# Antibody Substitutions at the Surface of a DUF1844 Domain-Containing Protein

The target is a DUF1844 domain-containing protein from Deltaproteobacteria.

Target sequence: MDQKSETNSINFETFVLSLATATFVALGEIENPVSKKKESNLEAAKQNIDILELLVQKTKSNLSEREDKLIQDVLYETRLRYVEKQKQ

Starting antibody Fv, heavy and light chains: VH: QVQLQQPGAELVRPGASVKLSCKASGYKFLFSSINWFKQRPDQGLEWIGRIYVINLVVHYNQKFKDKAILTVDRSSSTAYMQLSSLTSEDSAVYYCTRPKNGLTSSEGIGYWGQGTSVTVSS VL: DVVMTQTPLSLPVSLGDQASISCRSSQTLLDSNGNNYLHWYLQKPGQSPKLLIYKASNRASGVPDRFSGSGSGTDFTLKISRVEAEDLGVYFCSQTATSVITFGGGTKLEIK

This is the structural model for those sequences.
Amino acid sequence: MDQKSETNSINFETFVLSLATATFVALGEIENPVSKKKESNLEAAKQNIDILELLVQKTKSNLSEREDKLIQDVLYETRLRYVEKQKQ
Amino acid sequence: QVQLQQPGAELVRPGASVKLSCKASGYKFLFSSINWFKQRPDQGLEWIGRIYVINLVVHYNQKFKDKAILTVDRSSSTAYMQLSSLTSEDSAVYYCTRPKNGLTSSEGIGYWGQGTSVTVSS
Amino acid sequence: DVVMTQTPLSLPVSLGDQASISCRSSQTLLDSNGNNYLHWYLQKPGQSPKLLIYKASNRASGVPDRFSGSGSGTDFTLKISRVEAEDLGVYFCSQTATSVITFGGGTKLEIK
């Protein structure tokens, strides 16, 4: 995958990456694209993590190794950062 | 063992361009950002910009917006900075770095490459 | 851009002495949650900077407890309780309260 048009097409990997990005925005880790500021919304972050968990359940036994590794890595990372944000 | 591997030196001519590499290892590159810094003798450290690996969004220091281009190659876990229209003012050590928490600089910069010394000389 | 002013520029010490380095910012680094986005680094000769203190007072992993940071808002201090030879080098403060990261000009810690 070397062109923007191909990385912009929807598939499981690009969908998961979009949810991950939205979660990092909600955690205040990445600048909000509208406000141009880092803002925290832990309720939205949790909702996105719950969506990722639902995807794991609904796609069980239907993911390639690469797809499964991606969503598991995203879940682990977003859960970790969510817990860390709750402690502040 | 987070590592950011940079070439040690580059000698370039005025007016040319150079593309500096930064090979990351020992952590999940996808969930990180790479920040680049310039250090000249007696002028301290300057932040050039940052690139987020997950979505390729780049934030530039306005001072470097027309000088530097930040990119990544996710498949090789390598970040790049291209410097253009080189002058003697661009002679410096350039560091690629990763934030302490991986993604944001809220807890500072935890991991620094060894730096690439760029010398612009006729 | 947030201007970071360090004093002194050079700090000669004897081994075992206490050292104190000041950093002042041109605007507050304190957010509404009580976080001060001020960090301290040590750069030894020929090496890359190394993070010592983050968010004003937290020691990074592996940093000895003789290093301590304090301050809030615009005025910050790094203290070394008993200077050792491995502590010699240039100390930088840095702020990440704004999108553009900025650094102080450095303080050289050196033996008398």

Every structure and every outcome below is computed, resting on how a structure prediction model scores the interface, and none has been measured. Residues are numbered sequentially along each chain.

## Heavy F31I + L103V

The first candidate carried two substitutions in the heavy chain, F31I in CDR-H1 and L103V in CDR-H3. The modelled interface deteriorated, and the starting design remained the best design so far. In that design, heavy F31 lay against the target's F24, D73, V74 and E77, while heavy L103 touched the target's F24, E29, I30 and R81. The model could not place the variant reliably, so its new contacts cannot be read. Both substitutions removed hydrophobic bulk, which may have weakened the packing, but the pair does not show which one mattered more.

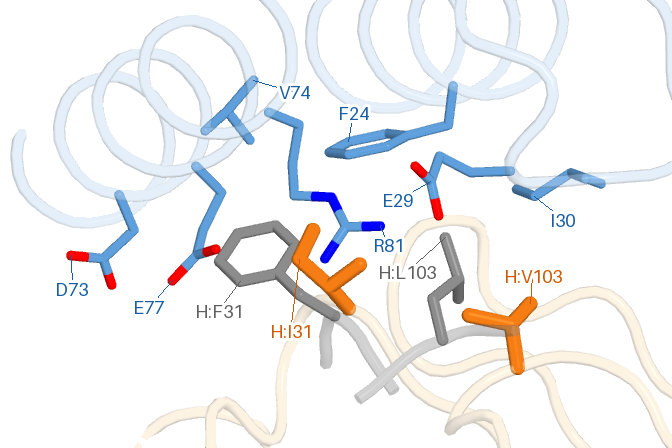
Heavy F31I and L103V, with the old side chains in gray, the new ones in orange and target residues F24, E29, I30, D73, V74, E77 and R81 in blue. Here and below, any dashes link polar atoms that lie close in one sampled model; some don't hold up in repeat predictions, and the text doesn't count them.

## Heavy N55Q + G102N, light N35S

The next candidate joined heavy N55Q in CDR-H2 and heavy G102N in CDR-H3 to light N35S in CDR-L1. It was predicted to be worse than the starting design, which was kept. Before the change, heavy N55 packed against the target's T21, heavy G102 made only marginal contact with the target's R81, and light N35 had no lasting contact with the target. The variant's pose was too uncertain to interpret. Heavy N55 had the clearest contact to lose, yet the three changes came together and the contacts do not settle the cause.

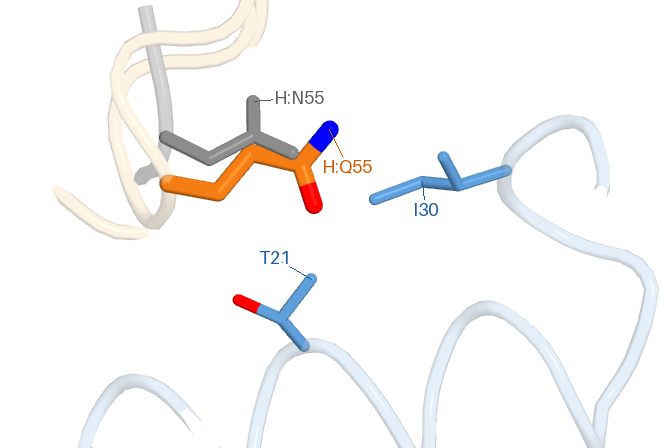
Heavy N55Q, drawn with target residues T21 and I30.

## Heavy N101Q + L103W + T104S

Three neighbouring CDR-H3 positions changed here: N101Q, L103W and T104S, all in the heavy chain. The modelled interface improved, and this candidate became the best design so far. Not every contact grew. Heavy N101 had made a backbone hydrogen bond to the target's R81, whereas Q101 only grazed the target's E84. W103 kept the contacts with the target's F24, E29 and I30 but lost R81. T104 had packed on the target's E29, while S104 formed a hydrogen bond to the target's K38. Elsewhere, heavy Y52 gained a hydrogen bond to the target's E31. The new polar contacts may have contributed, though the gain belongs to the trio and cannot be divided among its members.

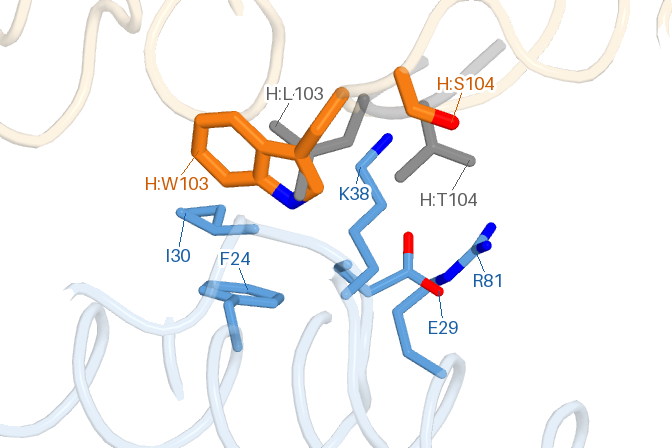
Heavy L103W and T104S, drawn with target residues F24, E29, I30, K38 and R81.

## Heavy Y52W

A single CDR-H2 substitution, heavy Y52W, was made on the new best design. The modelled interface deteriorated, so Y52 stayed. The tyrosine had both packed on the target's E31 and hydrogen-bonded to it. The tryptophan packed on the target's I30 and E31 but made no hydrogen bond. Since this was a lone change, the comparison is clean: more aromatic surface did not compensate, and the likeliest reason is the lost polar contact with an acidic residue.

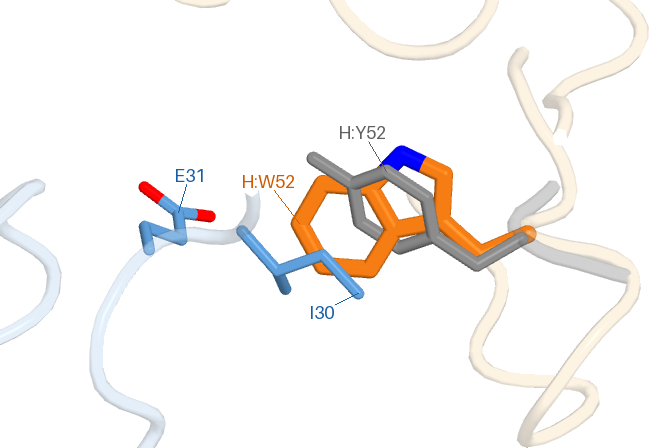
Heavy Y52W, drawn with target residues I30 and E31.

## Heavy N55L + Q101R + S104Q

This candidate combined heavy N55L in CDR-H2 with Q101R and S104Q in CDR-H3. It was computed to be worse than the best design so far and was not carried forward. L55 still packed on the target's T21, and R101 touched the target's E84 no more firmly than Q101 had, despite its positive charge. Q104 packed on the target's K38 where S104 had hydrogen-bonded to it. Heavy Y52 also lost its hydrogen bond to the target's E31, and heavy I54 lost contact with the target's A20. The loss of polar contacts is a plausible reason, but the three substitutions cannot be separated.

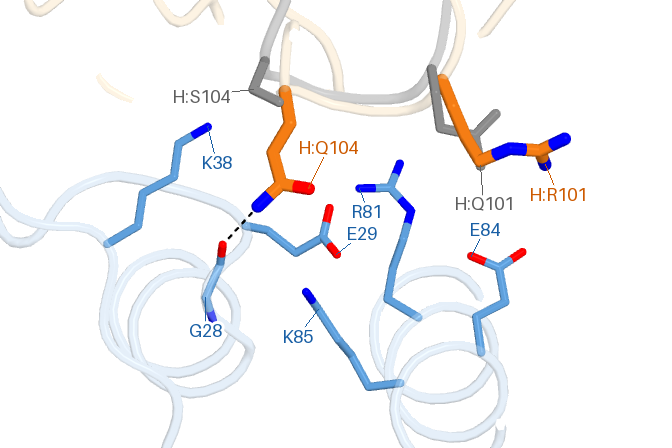
Heavy Q101R and S104Q, drawn with target residues G28, E29, K38, R81, E84 and K85.

## Heavy L30I + I54F + Q101A

Here heavy L30I in CDR-H1, I54F in CDR-H2 and Q101A in CDR-H3 were tested together. The predicted interface fell off sharply, and the earlier design was retained. Heavy L30 had packed on the target's L17, heavy I54 on the target's A20 and F24, and heavy Q101 had made only slight contact with the target's E84. No dependable placement emerged for the variant. The larger phenylalanine may have crowded the small A20, but that remains a guess while three changes share the result.

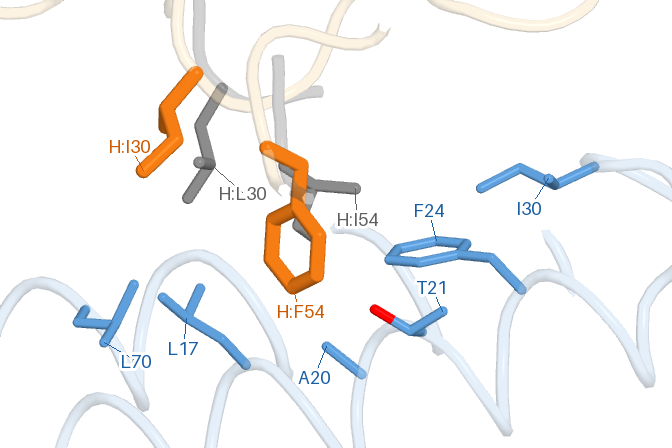
Heavy L30I and I54F, drawn with target residues L17, A20, T21, F24, I30 and L70.

## Heavy F31H + I54L + S104D

One substitution fell in each heavy-chain CDR: F31H, I54L and S104D. The outcome was a large predicted loss, leaving the best design so far unchanged. Heavy F31 had rested against the target's F24, D73, V74 and E77, heavy I54 against the target's A20 and F24, and heavy S104 had hydrogen-bonded to the target's K38. With the variant's position unresolved, none of these contacts can be traced. Histidine is more polar than phenylalanine, which may suit a partly hydrophobic site poorly, but the other two changes could also have contributed.

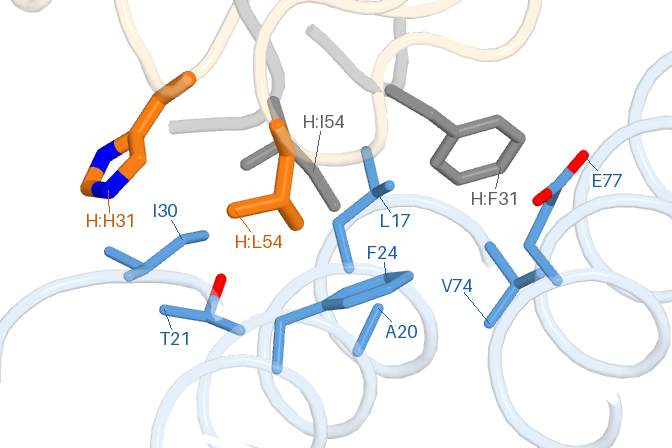
Heavy F31H and I54L, drawn with target residues L17, A20, T21, F24, I30, V74 and E77.

## Heavy Y52V + I54T

Two CDR-H2 residues changed, heavy Y52V and I54T. The modelled interface deteriorated again, and neither substitution was kept. V52 had no lasting contact with the target, whereas Y52 had packed on the target's E31 and hydrogen-bonded to it. T54 only brushed the target's L17 and T21, whereas I54 had packed on the target's A20 and F24. Valine cannot replace tyrosine's hydroxyl, and threonine is more polar than isoleucine, so both changes plausibly hurt, in proportions this candidate cannot reveal.

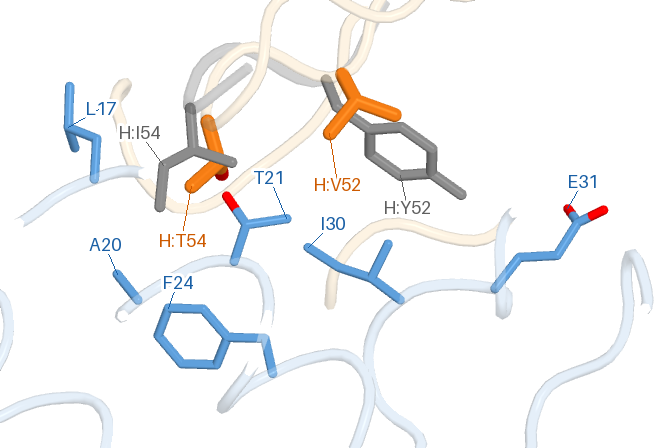
Heavy Y52V and I54T, drawn with target residues L17, A20, T21, F24, I30 and E31.

## Heavy W103I + E107S

In CDR-H3, heavy W103I was paired with E107S. The modelled interface improved, and both substitutions were carried forward in a new best design. I103 still packed on the target's F24 and I30, and its backbone formed a hydrogen bond to the target's E29. Position 107 had no lasting contact with the target before or after. Heavy S104 exchanged its hydrogen bond to the target's K38 for packing on the target's E29. A compact hydrophobic residue may fit better than tryptophan here, although the contribution of E107S was not isolated.

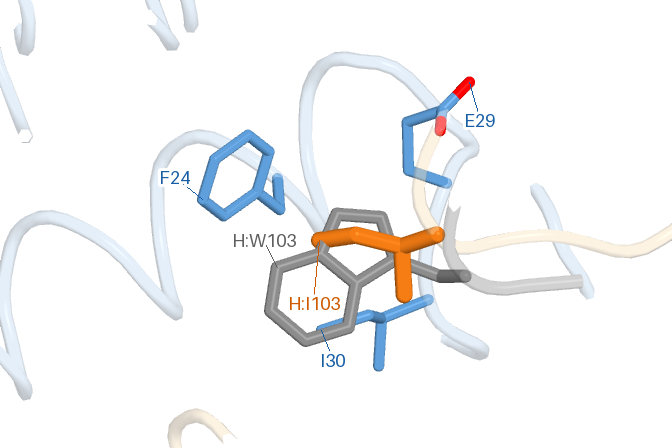
Heavy W103I, drawn with target residues F24, E29 and I30.

## Heavy I103A

A lone substitution, heavy I103A, followed. The modelled interface was essentially unchanged, and I103 was retained. A103 lost the packing on the target's F24 and I30 but kept the backbone hydrogen bond to the target's E29. Heavy S104 regained its hydrogen bond to the target's K38. That gain may have offset the lost hydrophobic contact, and the result suggests that, in this version of the loop, the isoleucine side chain carried little of the predicted binding.

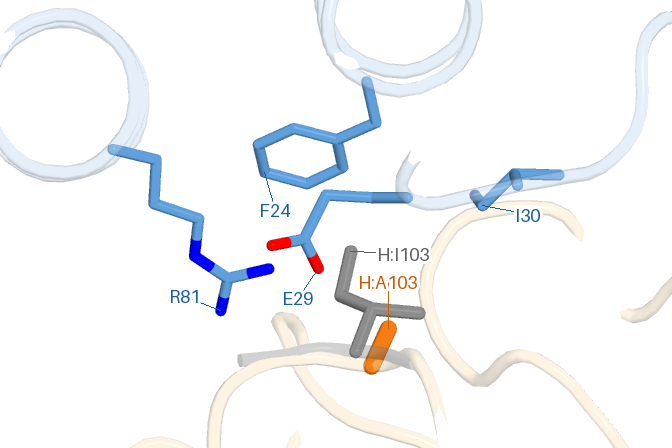
Heavy I103A, drawn with target residues F24, E29, I30 and R81.

## Heavy F31H + S104Y

Heavy F31H appeared again, now with S104Y in CDR-H3. The candidate was predicted to be far worse and was set aside. Heavy F31 had packed on the target's F24, D73, V74 and E77, and heavy S104 on the target's E29. The variant had no trustworthy pose. The polarity of histidine remains a possible reason, as does the much greater size of tyrosine at position 104, and the pair does not distinguish them.

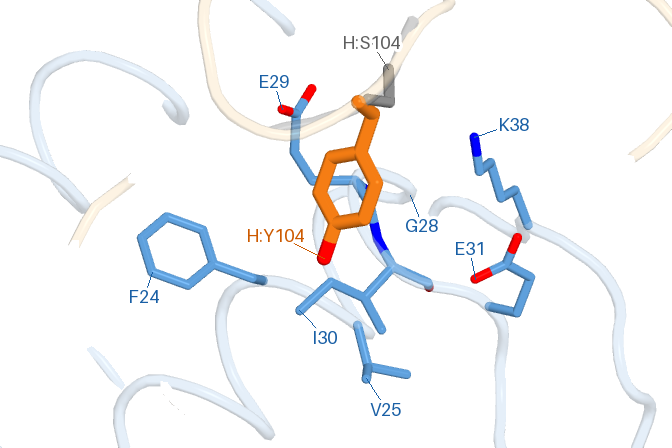
Heavy S104Y, laid onto the earlier design's pose, with target residues F24, V25, G28, E29, I30, E31 and K38.

## Heavy F31P + R50V + I103R

This candidate placed F31P in CDR-H1, R50V in CDR-H2 and I103R in CDR-H3, all in the heavy chain. The predicted deterioration was large, and the best design so far stood. Beyond the contacts of F31 and I103, it put at risk a salt bridge between heavy R50 and the target's E31. Valine has no charge with which to form that bridge, a likely cost, but one entangled with two other drastic changes in a model that could not settle on a pose.

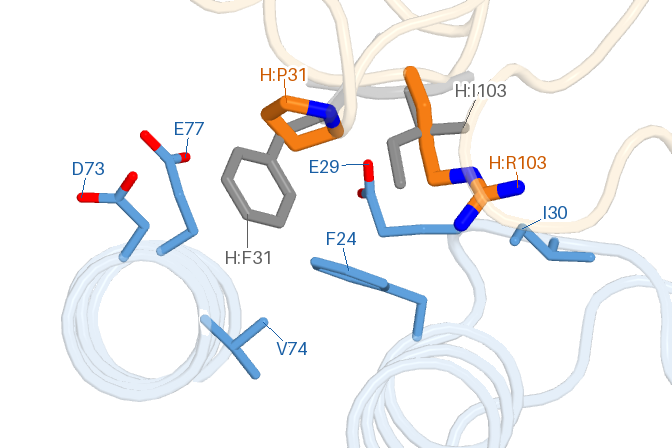
Heavy F31P and I103R, laid onto the earlier design's pose, with target residues F24, E29, I30, D73, V74 and E77.

## Heavy F31R

Heavy F31R was tested alone. The modelled interface deteriorated greatly, so F31 remained. This time no partner shared the result. The phenylalanine had packed on the target's F24, D73, V74 and E77, and arginine left no confident arrangement to inspect. Two of those target residues are acidic and might seem to welcome a positive charge, yet the prediction suggests that this did not make up for the lost aromatic, hydrophobic surface.

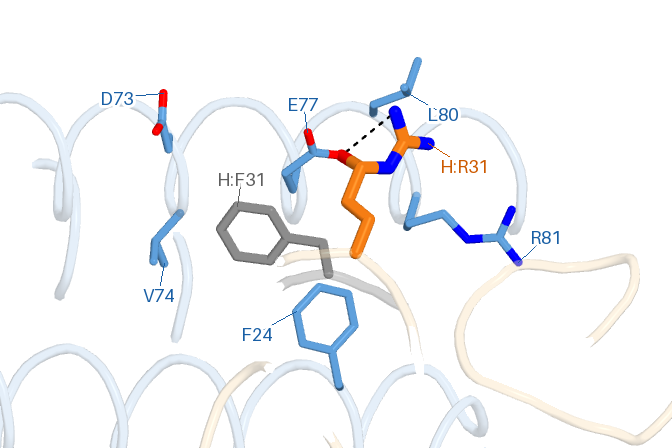
Heavy F31R, drawn with target residues F24, D73, V74, E77, L80 and R81.

## Heavy F31V

The same position then received a smaller hydrophobic residue, heavy F31V. The candidate was predicted to be worse, though not by the wide margin seen with arginine, and it was not adopted. V31 still packed on the target's F24 and E77 but no longer reached D73 or V74. Heavy K28 gained packing and a salt bridge with the target's E77, while heavy I103 packed on the target's E29 and lost its backbone hydrogen bond there. Valine keeps the hydrophobic character but is smaller, which probably explains the reduced contact.

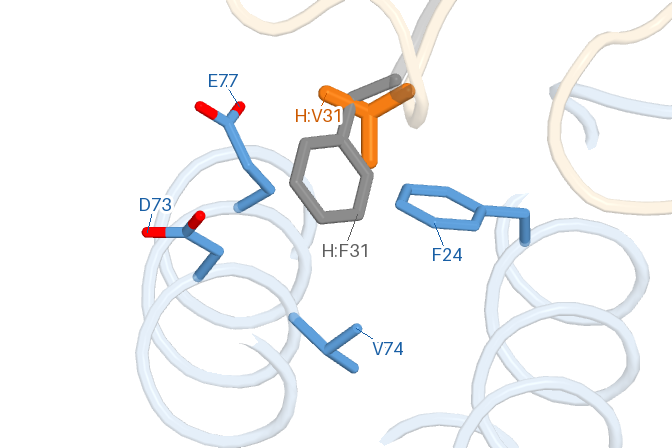
Heavy F31V, drawn with target residues F24, D73, V74 and E77.

## Heavy I54F + S104T

Heavy I54F in CDR-H2 was combined with S104T in CDR-H3. The predicted loss was large, and neither change was kept. Heavy I54 had packed on the target's L17, A20 and F24, and heavy S104 on the target's E29. The variant could not be positioned with confidence. Phenylalanine may be too bulky beside the target's A20, but the accompanying S104T leaves that unproven.

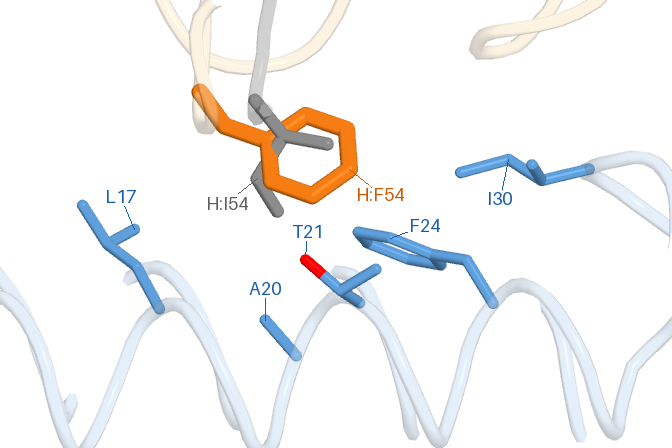
Heavy I54F, drawn with target residues L17, A20, T21, F24 and I30.

## Heavy Q101N

One CDR-H3 substitution, heavy Q101N, restored the residue found in the starting design. The modelled interface improved greatly, and the candidate became the best design so far. Q101 had barely met the target's E84. N101 hydrogen-bonded to the target's E29 and R81 through its side chain, and to R81 through its backbone as well. Heavy I103 now packed on the target's E29 and R81, losing its backbone hydrogen bond to E29, and heavy S104 regained its hydrogen bond to the target's K38. The shorter amide side chain probably suits this site better than glutamine.

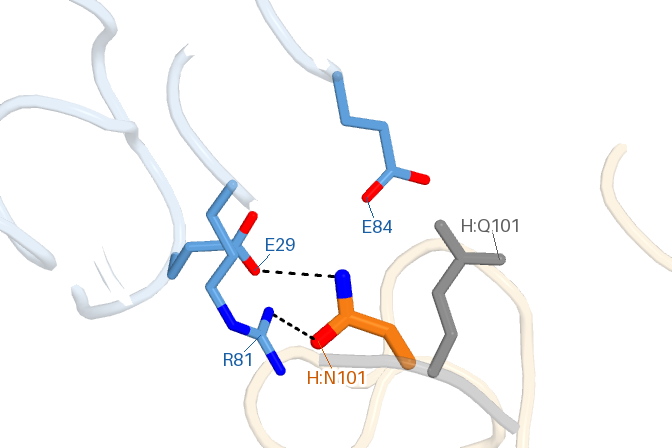
Heavy Q101N, drawn with target residues E29, R81 and E84.

## Heavy F31L + Y52F

Heavy F31L and Y52F were introduced together. The modelled interface became far worse, and both original residues stayed. L31 kept the target's D73, V74 and E77 but lost F24. F52 packed only on the target's I30, without Y52's contacts to E31. The salt bridge from heavy R50 to the target's E31 also disappeared, as did the side-chain hydrogen bond from N101 to R81. Phenylalanine lacks tyrosine's hydroxyl, a likely part of the loss, though F31L may have added to it.

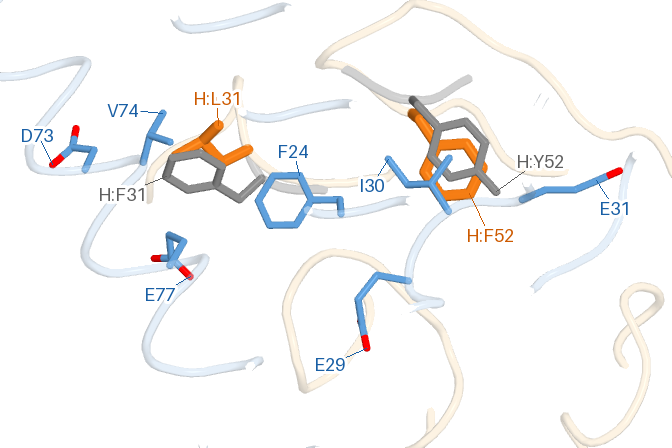
Heavy F31L and Y52F, drawn with target residues F24, E29, I30, E31, D73, V74 and E77.

## Heavy Y52F + I103V

Heavy Y52F returned, this time with I103V. Again the predicted deterioration was large, and the best design so far was unchanged. F52 packed on the target's I30 but lost its contacts with E31, and heavy R50 again lost its salt bridge to that residue. V103 kept the target's E29, I30 and R81 but not F24. The missing hydroxyl is once more a reasonable explanation, with the smaller valine as a possible contributor.

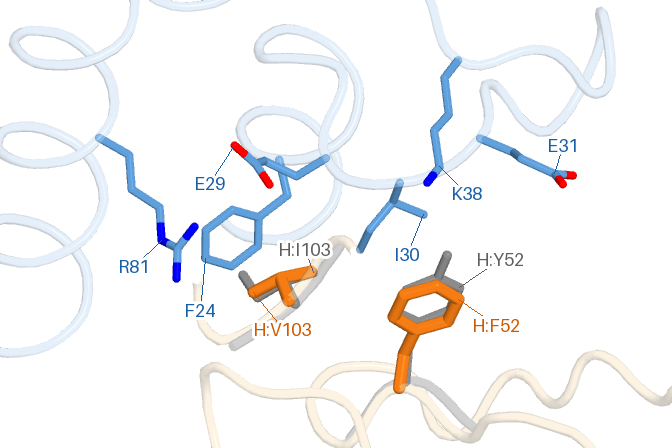
Heavy Y52F and I103V, drawn with target residues F24, E29, I30, E31, K38 and R81.

## The overall best design

The best design overall was the one created by heavy Q101N. Relative to the start it carries heavy L103I, T104S and E107S, with N101 restored, and its modelled interface is greatly improved.

Final antibody Fv, heavy and light chains: VH: QVQLQQPGAELVRPGASVKLSCKASGYKFLFSSINWFKQRPDQGLEWIGRIYVINLVVHYNQKFKDKAILTVDRSSSTAYMQLSSLTSEDSAVYYCTRPKNGISSSSGIGYWGQGTSVTVSS VL: DVVMTQTPLSLPVSLGDQASISCRSSQTLLDSNGNNYLHWYLQKPGQSPKLLIYKASNRASGVPDRFSGSGSGTDFTLKISRVEAEDLGVYFCSQTATSVITFGGGTKLEIK

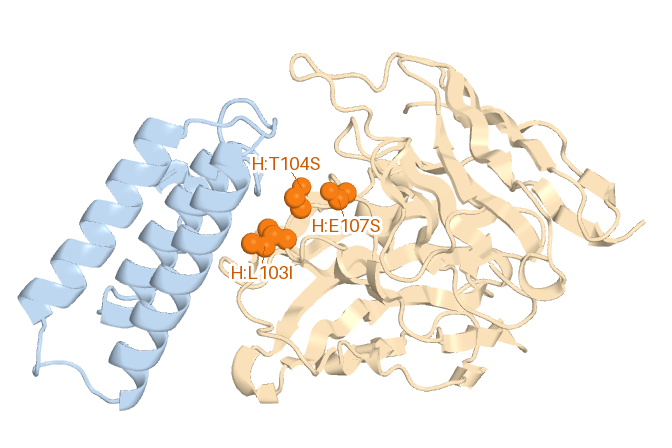
The whole final complex, with the target in pale blue, the antibody in pale orange and the side chains that differ from the start as orange spheres.

## What this target wants from a binder

The predictions favor a heavy-chain interface that joins a hydrophobic core to well-placed polar contacts. At position 31, they favor phenylalanine against the target's F24, D73, V74 and E77. Arginine and valine each lowered the prediction alone, and isoleucine, histidine, proline and leucine appeared only in losing combinations. Position 52 favors tyrosine, which both packs and hydrogen-bonds at the target's E31. Tryptophan was worse alone, and phenylalanine and valine fared poorly in company.

Position 101 favors asparagine, whose polar contacts with the target's E29 and R81 accompanied a large gain over glutamine. Position 103 is more tolerant: isoleucine served well, but alanine was about equal before N101 was restored. Serine at 104 can reach the target's K38, although its own effect was never isolated.

Isoleucine at 54, against the target's L17, A20 and F24, and arginine at 50, paired with the target's E31, also look worth keeping, with less certainty because their replacements were always tested alongside others. The clearest things to avoid are charge or reduced bulk at 31 and the loss of tyrosine's hydrogen bond at 52.